# Shaping an antibody Fv against human PPT2

The target is human lysosomal thioesterase PPT2: SYKPVIVVHGLFDSSYSFRHLLEYINETHPGTVVTVLDLFDGRESLRPLWEQVQGFREAVVPIMAKAPQGVHLICYSQGGLVCRALLSVMDDHNVDSFISLSSPQMGQYGDTDYLKWLFPTSMRSNLYRICYSPWGQEFSICNYWHDPHHDDLYLNASSFLALINGERDHPNATVWRKNFLRVGHLVLIGGPDDGVITPWQSSFFGFYDANETVLEMEEQLVYLRDSFGLKTLLARGAIVRCPMAGISHTAWHSNRTLYETCIEPWLS

The starting Fv, with heavy (HC) and light (LC) chains each numbered sequentially: VH: QVQLVQSGAEVKKPGSSVKVSCKASGGTFSSYAISWVRQAPGQGLEYLGYIIPIFGTANYNEKFKGRVTITADKSTSTAYMELSSLRSEDTAVYYCARVDYDEFSSYGMDVWGQGTMVTVSS VL: DVVMTQSPLSLPVTLGQPASISCRSSQSLVYSDGNTYLNWFQQRPGQSPRRLIYKVSDRDSGVPDRFSGSGSGTDFTLKISRVEAEDVGVYYCMQGTHWPYTFGQGTKLEIK

Modelled complex:
């Protein structure tokens, strides 16, 4: 039988968005138990990411306990950051495939169609003023906002991303790395036509330098220092990169070709 | 100069709701966080929560979660605080105050509204 | 929640003499960025609070230089070098480092 699948949604999202993904899994892996977690829906997705991690942790413990052979995670957009932190804080997780579906793993720096309804045009150059404050860090967008022109503020003020990436010292960093490395596979999915994740290469652990030139994963300091295990996972053959063009941010979980190519092979 | 003007005093019965408004003028509302603080007669200050209007959502003190709703209307530069299921101990002056995200205004409520007295009596 | 404890709660002072108000937090107010988000407010009788000091020691515009703030970590002090009649009121410290943000109980300054 197939391992159970746990699905974690993104910003301003809910469990309903994954109905097509559920259909695809049922067709190709019949009998698979799929749980789409119905927590922090809609505007509740703006709550601090550490609060979300704690809530999702409580929800996955009984699911993992019932599946000693392991589970798979499919984590969409902001949900991919929740899942990565979850894998770091749980010393007893049994996740085989962690499938990161167009997630801003190295952060976000963009005026996007998705964010434009929140912000006036051209807000990305000024959002650091809000986000790199104690007041701003109480909101999830600010927990992974990564302004490449104010990296010193990011490194010092980020209450989430700079910590789970090992960019700022934390007493639990060694334990978090050990826990994360227990994952069987890290499946990275995203593409240039996403329209929301900025740069889209953040889904593959790439990000801007100070000139807004994208440095790929292997050029990132967190990779080179192996801060949370990326270099180790790559050397082990555990990282899968599955870029796909032509898919907008809201279509990743409802595109059959994307599912068959990038997700289906990892749902053993 | 930046001013915060609040709605007028209210007398309410227990179990009802009150909605207090806070209109900002003379500044850039999109760079503000708006805090709500109350003061019972003869007592100290108590923080209810704040909103960052461009995010459209509020952060609430857990003590009041479920009874307080904080909203903002960017088009009118106005924040609102609604407190439901009113009790006699909710009798207080309710203040709004801003935090501006520039260097000198950060992390402190540098501009305060005049206060709105809410009296809850049967 | 971070508890902010002020001392004294009542402070009678002779005009022209110095006054000192202590504020202690139950945990460090130093944020990860190196800043300490400790503020002081003055509330004159019948008025809204007014910010005097932010980030421990920075005076707001229009606040007389007889007001000064100091301290670090968990222990903070507001000083008035020469008390004037208009200084009568209640003084509050507030921390803005740890949500939920919290105030001290207040110190009532009065002229004896």
């Amino acid at each position: 039988s197939y391992k159970p699948v746990i699905v974690v949604h993104g910003l301003f999202d809910s469990s309903y968005s994954f109905r097509h993904l559920l259909e695809y899994i049922n067709e190709t892996h019949p009998g698979t138990v799929v749980t789409v977690l119905d927590l922090f829906d809609g505007r509740e997705s703006l709550r601090p990411l550490w609060e979300q991690v704690q809530g999702f942790r409580e929800a996955v413990v009984p699911i993992m306990a019932k599946a000693p052979q392991g589970v798979h995670l499919i984590c969409y957009s902001q949900g991919g950051l929740v899942c990565r932190a979850l894998l770091s804080v749980m010393d007893d997780h049994n996740v085989d495939s962690f499938i990161s579906l167009s997630s801003p793993q190295m952060g976000q720096y963009g005026d996007t169609d998705y964010l434009k309804w929140l912000f006036p045009t051209s807000m990305r150059s000024n959002l650091y003023r809000i986000c790199y404050s104690p007041w701003g860090q109480e909101f999830s967008i600010c927990n992974y906002w990564h302004d490449p022109h104010h990296d010193d503020l990011y490194l010092n003020a980020s209450s989430f991303l700079a910590l789970i990436n090992g960019e700022r010292d934390h007493p639990n960093a060694t334990v978090w790395r050990k826990n994360f490395l227990r994952v069987g596979h890290l499946v990275l999915i995203g593409g240039p036509d996403d329209g929301v994740i900025t740069p889209w290469q953040s889904s593959f652990f790439g990000f801007y330098d100070a000139n807004e030139t994208v440095l790929e994963m292997e050029e990132q300091l967190v990779y080179l220092r192996d801060s949370f295990g990326l270099k180790t996972l790559l050397a082990r053959g555990a990282i899968v990169r599955c870029p796909m063009a032509g898919i907008s941010h809201t279509a990743w979980h409802s595109n059959r070709t994307l599912y068959e190519t990038c997700i289906e092979p990892w749902l053993s | 100069q930046v001013q915060l003007v609040q709605s007028g005093a209210e007398v309410k019965k227990p179990g009802s709701s009150v909605k207090v408004s806070c209109k900002a003028s003379g500044g850039t509302f999109s760079s503000y966080a708006i805090s709500w603080v109350r003061q019972a007669p003869g007592q100290g200050l108590e923080y209810l929560g704040y909103i960052i209007p461009i995010f459209g959502t509020a952060n609430y003190n857990e003590k009041f979660k479920g009874r307080v709703t904080i909203t903002a209307d960017k088009s009118t530069s106005t924040a609102y605080m609604e407190l439901s299921s009113l009790r006699s101990e909710d009798t207080a002056v309710y203040y709004c105050a801003r935090v501006d995200y520039d260097e000198f205004s950060s992390y402190g409520m540098d501009v305060w509204g005049q206060g709105t007295m809410v009296t809850v009596s049967s | 929640d971070v508890v902010m404890t002020q001392s004294p709660l009542s402070l009678p002072v002779t005009l022209g003499q110095p006054a000192s108000i202590s504020c202690r937090s139950s945990q460090s107010l130093v944020y990860s960025d190196g800043n300490t988000y400790l503020n002081w407010f003055q509330q004159r009788p019948g008025q809204s609070p007014r910010r005097l000091i932010y980030k421990v020691s920075d005076r707001d515009s229009g606040v007389p230089d007889r007001f000064s703030g100091s301290g670090s970590g968990t222990d903070f002090t507001l000083k008035i070098s020469r008390v004037e009649a208009e200084d009568v009121g209640v003084y509050y410290c507030m921390q803005g480092t740890h949500w939920p943000y919290t105030f001290g109980q207040g110190t009532k300054l009065e002229i004896k």

All structures and binding outcomes here come from prediction, and none from measurement.

## 1. HC Thr57 and Ser105

With alanine in place of HC Thr57 and glycine in place of HC Ser105, predicted target engagement is probably reduced relative to the baseline, the starting design. In CDR-H2, threonine touches target Leu46 and Phe139, while the smaller alanine reaches only Phe139. Several HC contacts with target Ile130 also disappear. HC position 105, in CDR-H3, has no lasting contact either way. Thinner hydrophobic packing may be responsible, but neither mutation is tested alone. The baseline stands.

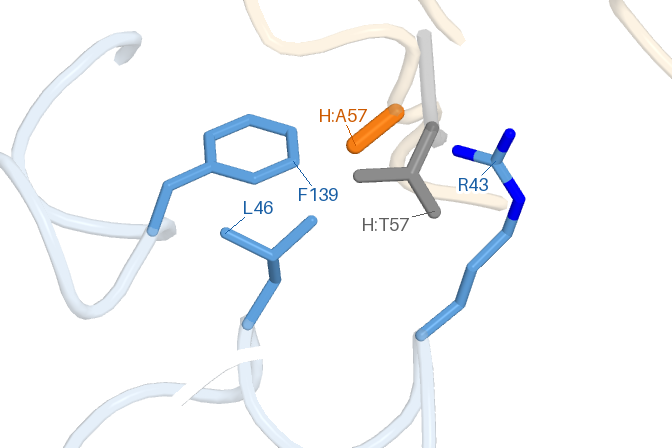
Alanine (orange) in place of HC Thr57 (gray), with target Arg43, Leu46 and Phe139 (blue). Only one of the repeated predictions is pictured each time, with dashes for its possible hydrogen bonds; a bond that most other predictions lack is treated as absent in the text.

## 2. HC Tyr101 and Ser105

It would seem that tryptophan in place of HC Tyr101, with glycine in place of HC Ser105, leaves predicted affinity lower. The CDR-H3 tyrosine lies against target Arg129, Ile130 and Trp135. Tryptophan keeps the first two and hydrogen-bonds to target Ser133, but loses Trp135. The larger ring may fit poorly here, though the glycine could contribute. Neither mutation is kept.

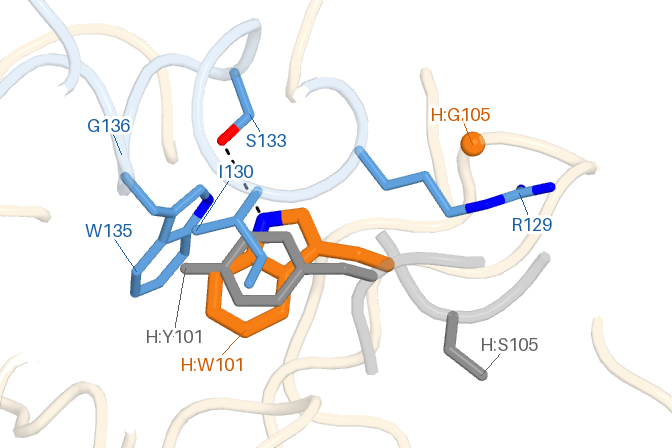
Tryptophan in place of HC Tyr101 and glycine in place of HC Ser105, with target Arg129, Ile130, Ser133 and Trp135.

## 3. HC Ser35 and Ser105

For histidine in place of HC Ser35 and glycine in place of HC Ser105, the computed binding outlook is strongly negative. The CDR-H1 serine has no stable target contact, and histidine only grazes target Trp135. Meanwhile, LC Tyr31 and LC Ser32 lose their hydrogen bonds to the target backbone at Ala157 and Asn156. A bulkier residue near the junction of the chains may shift how the Fv sits. Both mutations are dropped.

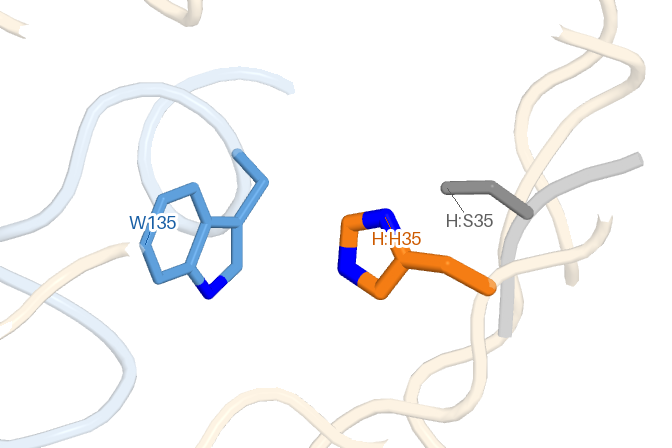
Histidine in place of HC Ser35, with target Trp135.

## 4. HC Ser105, Gly108 and Met109

For the binder carrying glycine in place of HC Ser105, alanine in place of HC Gly108 and phenylalanine in place of HC Met109, modelled association is disfavored relative to the baseline. These CDR-H3 mutations add no direct contact: alanine, like the glycine it replaces, merely brushes target Trp135. Despite gains elsewhere, HC Tyr101 loses Trp135, and HC Ile54 and HC Phe55 lose target Ile130. Extra bulk at the loop's base may disturb this packing. The baseline is unchanged.

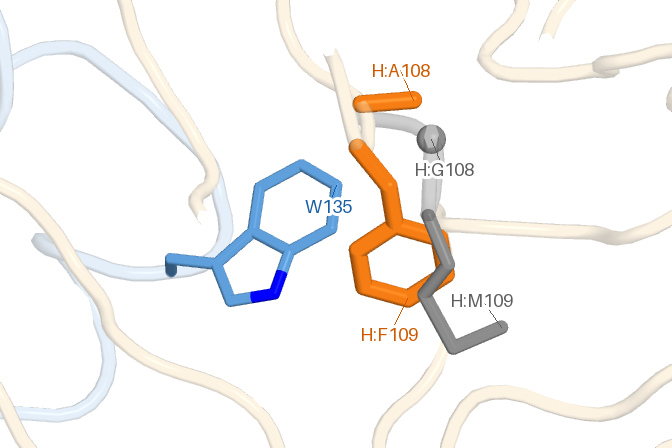
Alanine in place of HC Gly108 and phenylalanine in place of HC Met109, with target Trp135.

## 5. HC Thr57 and LC Tyr101

For the variant with alanine in place of HC Thr57 and arginine in place of LC Tyr101, we'd expect stronger binding than the baseline's. In CDR-L3, arginine preserves tyrosine's contact with target Trp135 and adds a salt bridge to target Glu138, which also gains a hydrogen bond from HC Tyr50. Arginine suits such a spot, since it can lie along a ring while pairing with an acid. The alanine again gives up target Leu46, so arginine is the likelier source of the gain, though it is not isolated. Both mutations enter the baseline.

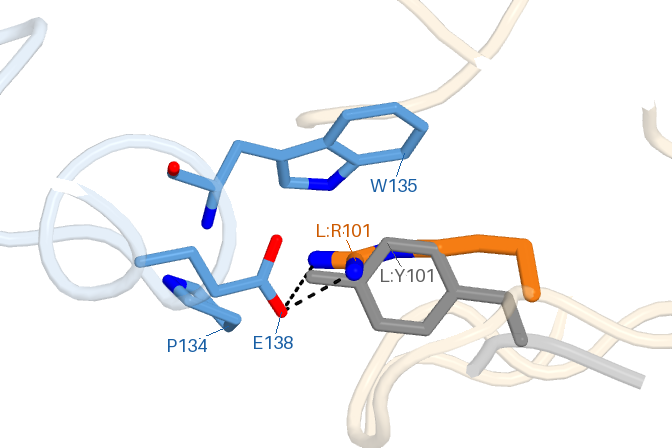
Arginine in place of LC Tyr101, with target Pro134, Trp135 and Glu138.

## 6. HC Tyr101, LC Tyr31 and LC Ser32

Phenylalanine in place of HC Tyr101, tryptophan in place of LC Tyr31 and arginine in place of LC Ser32 are together expected to leave affinity about the same. Phenylalanine retains tyrosine's partners and adds target Ser133. In CDR-L1, tryptophan extends coverage from target Ser133 and Pro134 to Tyr132, Gln137 and Ala157. However, arginine approaches the like-charged target Arg168, and LC Asp33 releases target Asn156. Gains and losses may cancel, and the baseline stays.

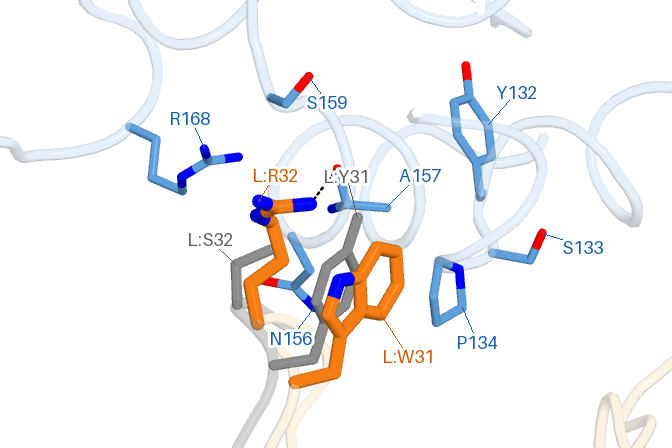
Tryptophan in place of LC Tyr31 and arginine in place of LC Ser32, with target Tyr132, Pro134, Ala157 and Arg168.

## 7. HC Gly56 and LC Ser32

With glutamate in place of HC Gly56 and arginine in place of LC Ser32, predicted engagement is comparable to the baseline's. Where the CDR-H2 glycine has no persistent contact, glutamate forms a salt bridge and a backbone hydrogen bond with target Arg43. Arginine trades serine's hydrogen bond to the target backbone at Asn156 for one at Ala157. Repulsion from target Arg168 and the loss of LC Asp33's contacts may offset the new charge pair. Neither mutation is retained.

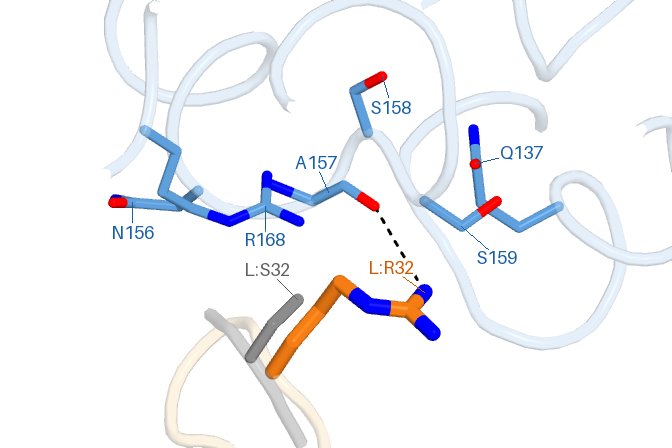
Arginine in place of LC Ser32, with target Asn156, Ala157, Ser159 and Arg168.

## 8. LC Ser32

It would seem that arginine in place of LC Ser32, alone, leaves computed affinity where it was. The long side chain rests on target Asn156, Ala157 and Ser159, but gives up serine's hydrogen bond and sits near target Arg168. Covering more surface need not help when the charges are mismatched. The baseline keeps serine.

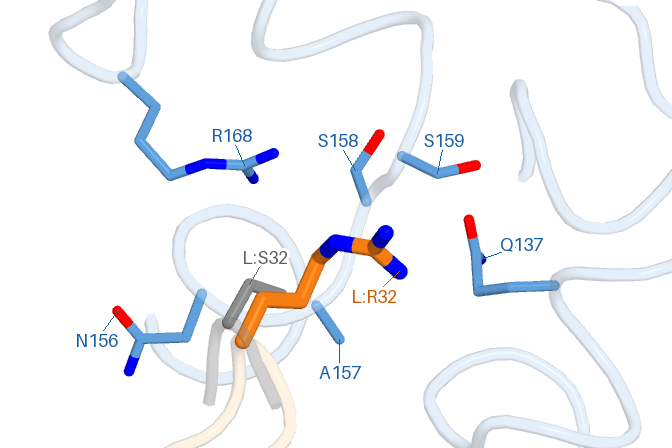
Arginine in place of LC Ser32, with target Gln137, Asn156 to Ser159, and Arg168.

## 9. HC Ser31 and Tyr101, LC Tyr31 and Ser32

For asparagine in place of HC Ser31, phenylalanine in place of HC Tyr101, tryptophan in place of LC Tyr31 and arginine in place of LC Ser32, the predicted binding outlook is positive. The last three repeat their contacts from variant 6, including tryptophan's broader coverage. The only sequence difference from that variant is the CDR-H1 asparagine, which therefore appears to tip the balance in this combination. Yet it just skims target Met123, where serine has no regular partner, so the contacts hardly explain the gain. All four mutations join the baseline.

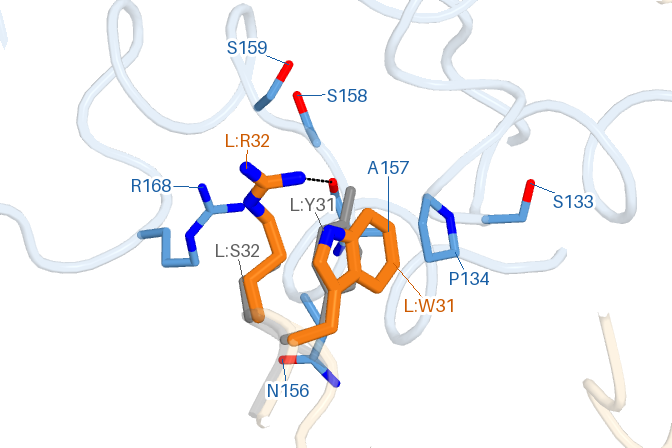
Tryptophan in place of LC Tyr31 and arginine in place of LC Ser32, with target Ser133, Pro134, Ala157 and Arg168.

## 10. LC Gly96

For the binder carrying serine in place of LC Gly96, modelled association is on par with the baseline. This CDR-L3 glycine lightly touches target Pro134 and Trp135, whereas serine settles against Trp135. A small side chain apparently fits, with no clear benefit alone. It is not carried forward.

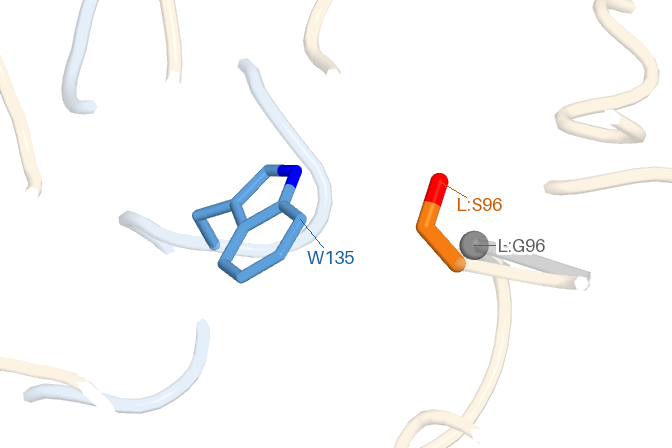
Serine in place of LC Gly96, with target Trp135.

## 11. HC Ser105 and Gly108

With glycine in place of HC Ser105 and proline in place of HC Gly108, we'd expect binding similar to the baseline's. Neither original residue holds the target. Proline brings its ring against target Trp135, but neighboring HC Tyr107 loses target Ser133, perhaps an even exchange. The baseline stands.

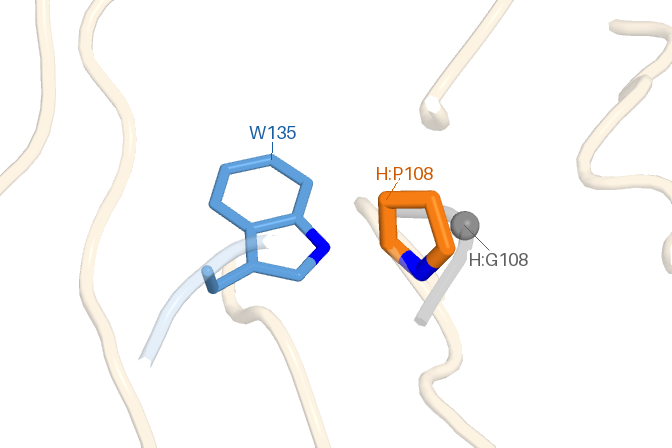
Proline in place of HC Gly108, with target Trp135.

## 12. HC Gly27, Gly56 and Gly108

Tyrosine in place of HC Gly27, glutamate in place of HC Gly56 and proline in place of HC Gly108 are expected to leave affinity intact. HC position 27, in CDR-H1, stays off the interface, and proline again meets target Trp135. Glutamate keeps the backbone hydrogen bond that glycine now makes to target Arg43 and adds contact with target Leu118, but forms no salt bridge. HC Phe55 slips off target Phe139, which may help offset the additions. None is adopted.

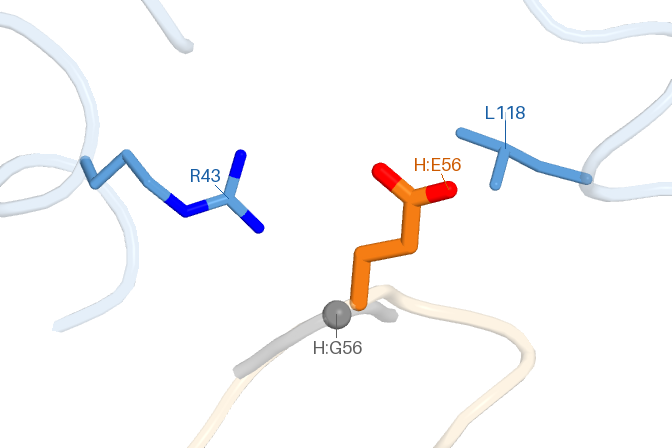
Glutamate in place of HC Gly56, with target Arg43 and Leu118.

## 13. HC Phe104 and Ser105

With tyrosine in place of HC Phe104 and glycine in place of HC Ser105, computed engagement is comparable to the baseline's. Neither CDR-H3 position has a sustained target contact before or after, which plausibly explains the indifference. The baseline is unchanged.

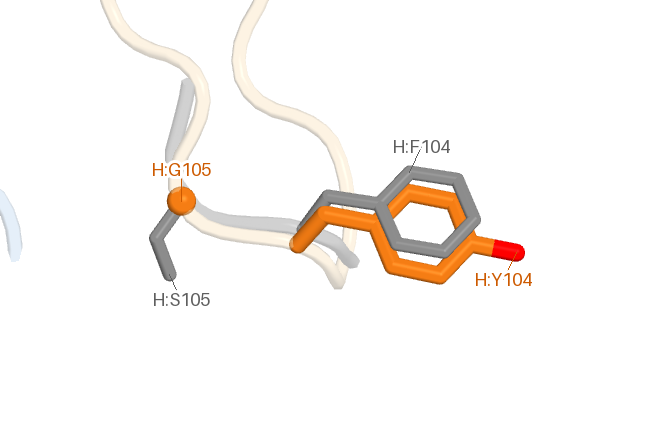
Tyrosine in place of HC Phe104 and glycine in place of HC Ser105, with no target residue near enough to draw.

## 14. HC Gly56, Phe104 and Gly108, LC Gly96

It would seem that glutamate in place of HC Gly56, tyrosine in place of HC Phe104, proline in place of HC Gly108 and serine in place of LC Gly96 leave predicted affinity slightly higher. Glutamate adds a salt bridge to target Arg43, while proline and serine press on target Trp135 where the glycines offer little. Tyrosine makes no contact, but nearby HC Glu103 reaches target Tyr128 and HC Ser106 hydrogen-bonds to Trp135. Each mutation has appeared in a neutral variant, so small effects may be adding up. All four are kept.

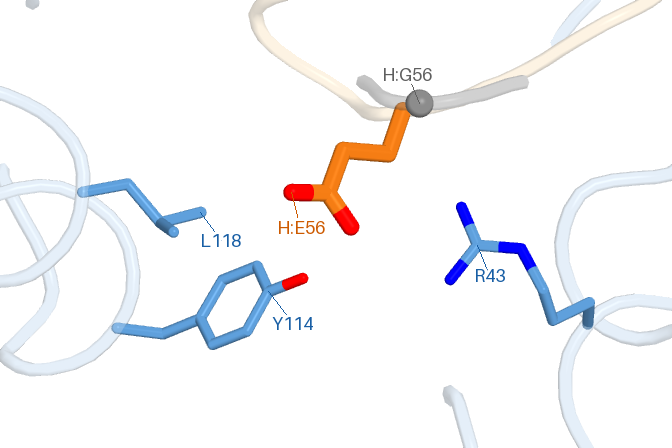
Glutamate in place of HC Gly56, with target Arg43, Tyr114 and Leu118.

## What PPT2 wants from a binder

Variant 14 is the best overall, with a confidently modelled interface and far better predicted binding than the start.

Its sequence is: VH: QVQLVQSGAEVKKPGSSVKVSCKASGGTFSNYAISWVRQAPGQGLEYLGYIIPIFEAANYNEKFKGRVTITADKSTSTAYMELSSLRSEDTAVYYCARVDFDEYSSYPMDVWGQGTMVTVSS VL: DVVMTQSPLSLPVTLGQPASISCRSSQSLVWRDGNTYLNWFQQRPGQSPRRLIYKVSDRDSGVPDRFSGSGSGTDFTLKISRVEAEDVGVYYCMQSTHWPRTFGQGTKLEIK

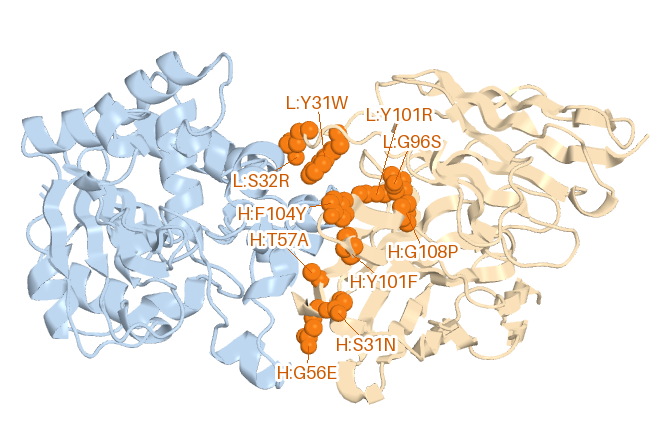
The final complex, with the target pale blue, the binder pale orange and side chains that differ from the start as orange spheres.

The predictions favor surrounding target Trp135 with aromatic rings at HC 47, 50 and 101 and compact side chains at HC 99, HC 108 and LC 96. Arginine at LC 101 suits both that tryptophan and target Glu138.

They also favor a hydrophobic CDR-H2, with HC Ile52, Ile54 and Phe55 covering the target patch that includes Phe119, Leu127, Ile130 and Phe139. A broad aromatic at LC 31 spans the target loop at Tyr132 to Pro134. Asparagine at HC 31 is favored in the combination tried, and glutamate at HC 56 can pair with target Arg43, though any benefit appears small.

The predictions argue for caution with added bulk at HC 35, 101 and 109, each tested only alongside other mutations. They show no reward for changing HC 104 and 105 by themselves, or for a lone mutation that places positive charge beside target Arg168.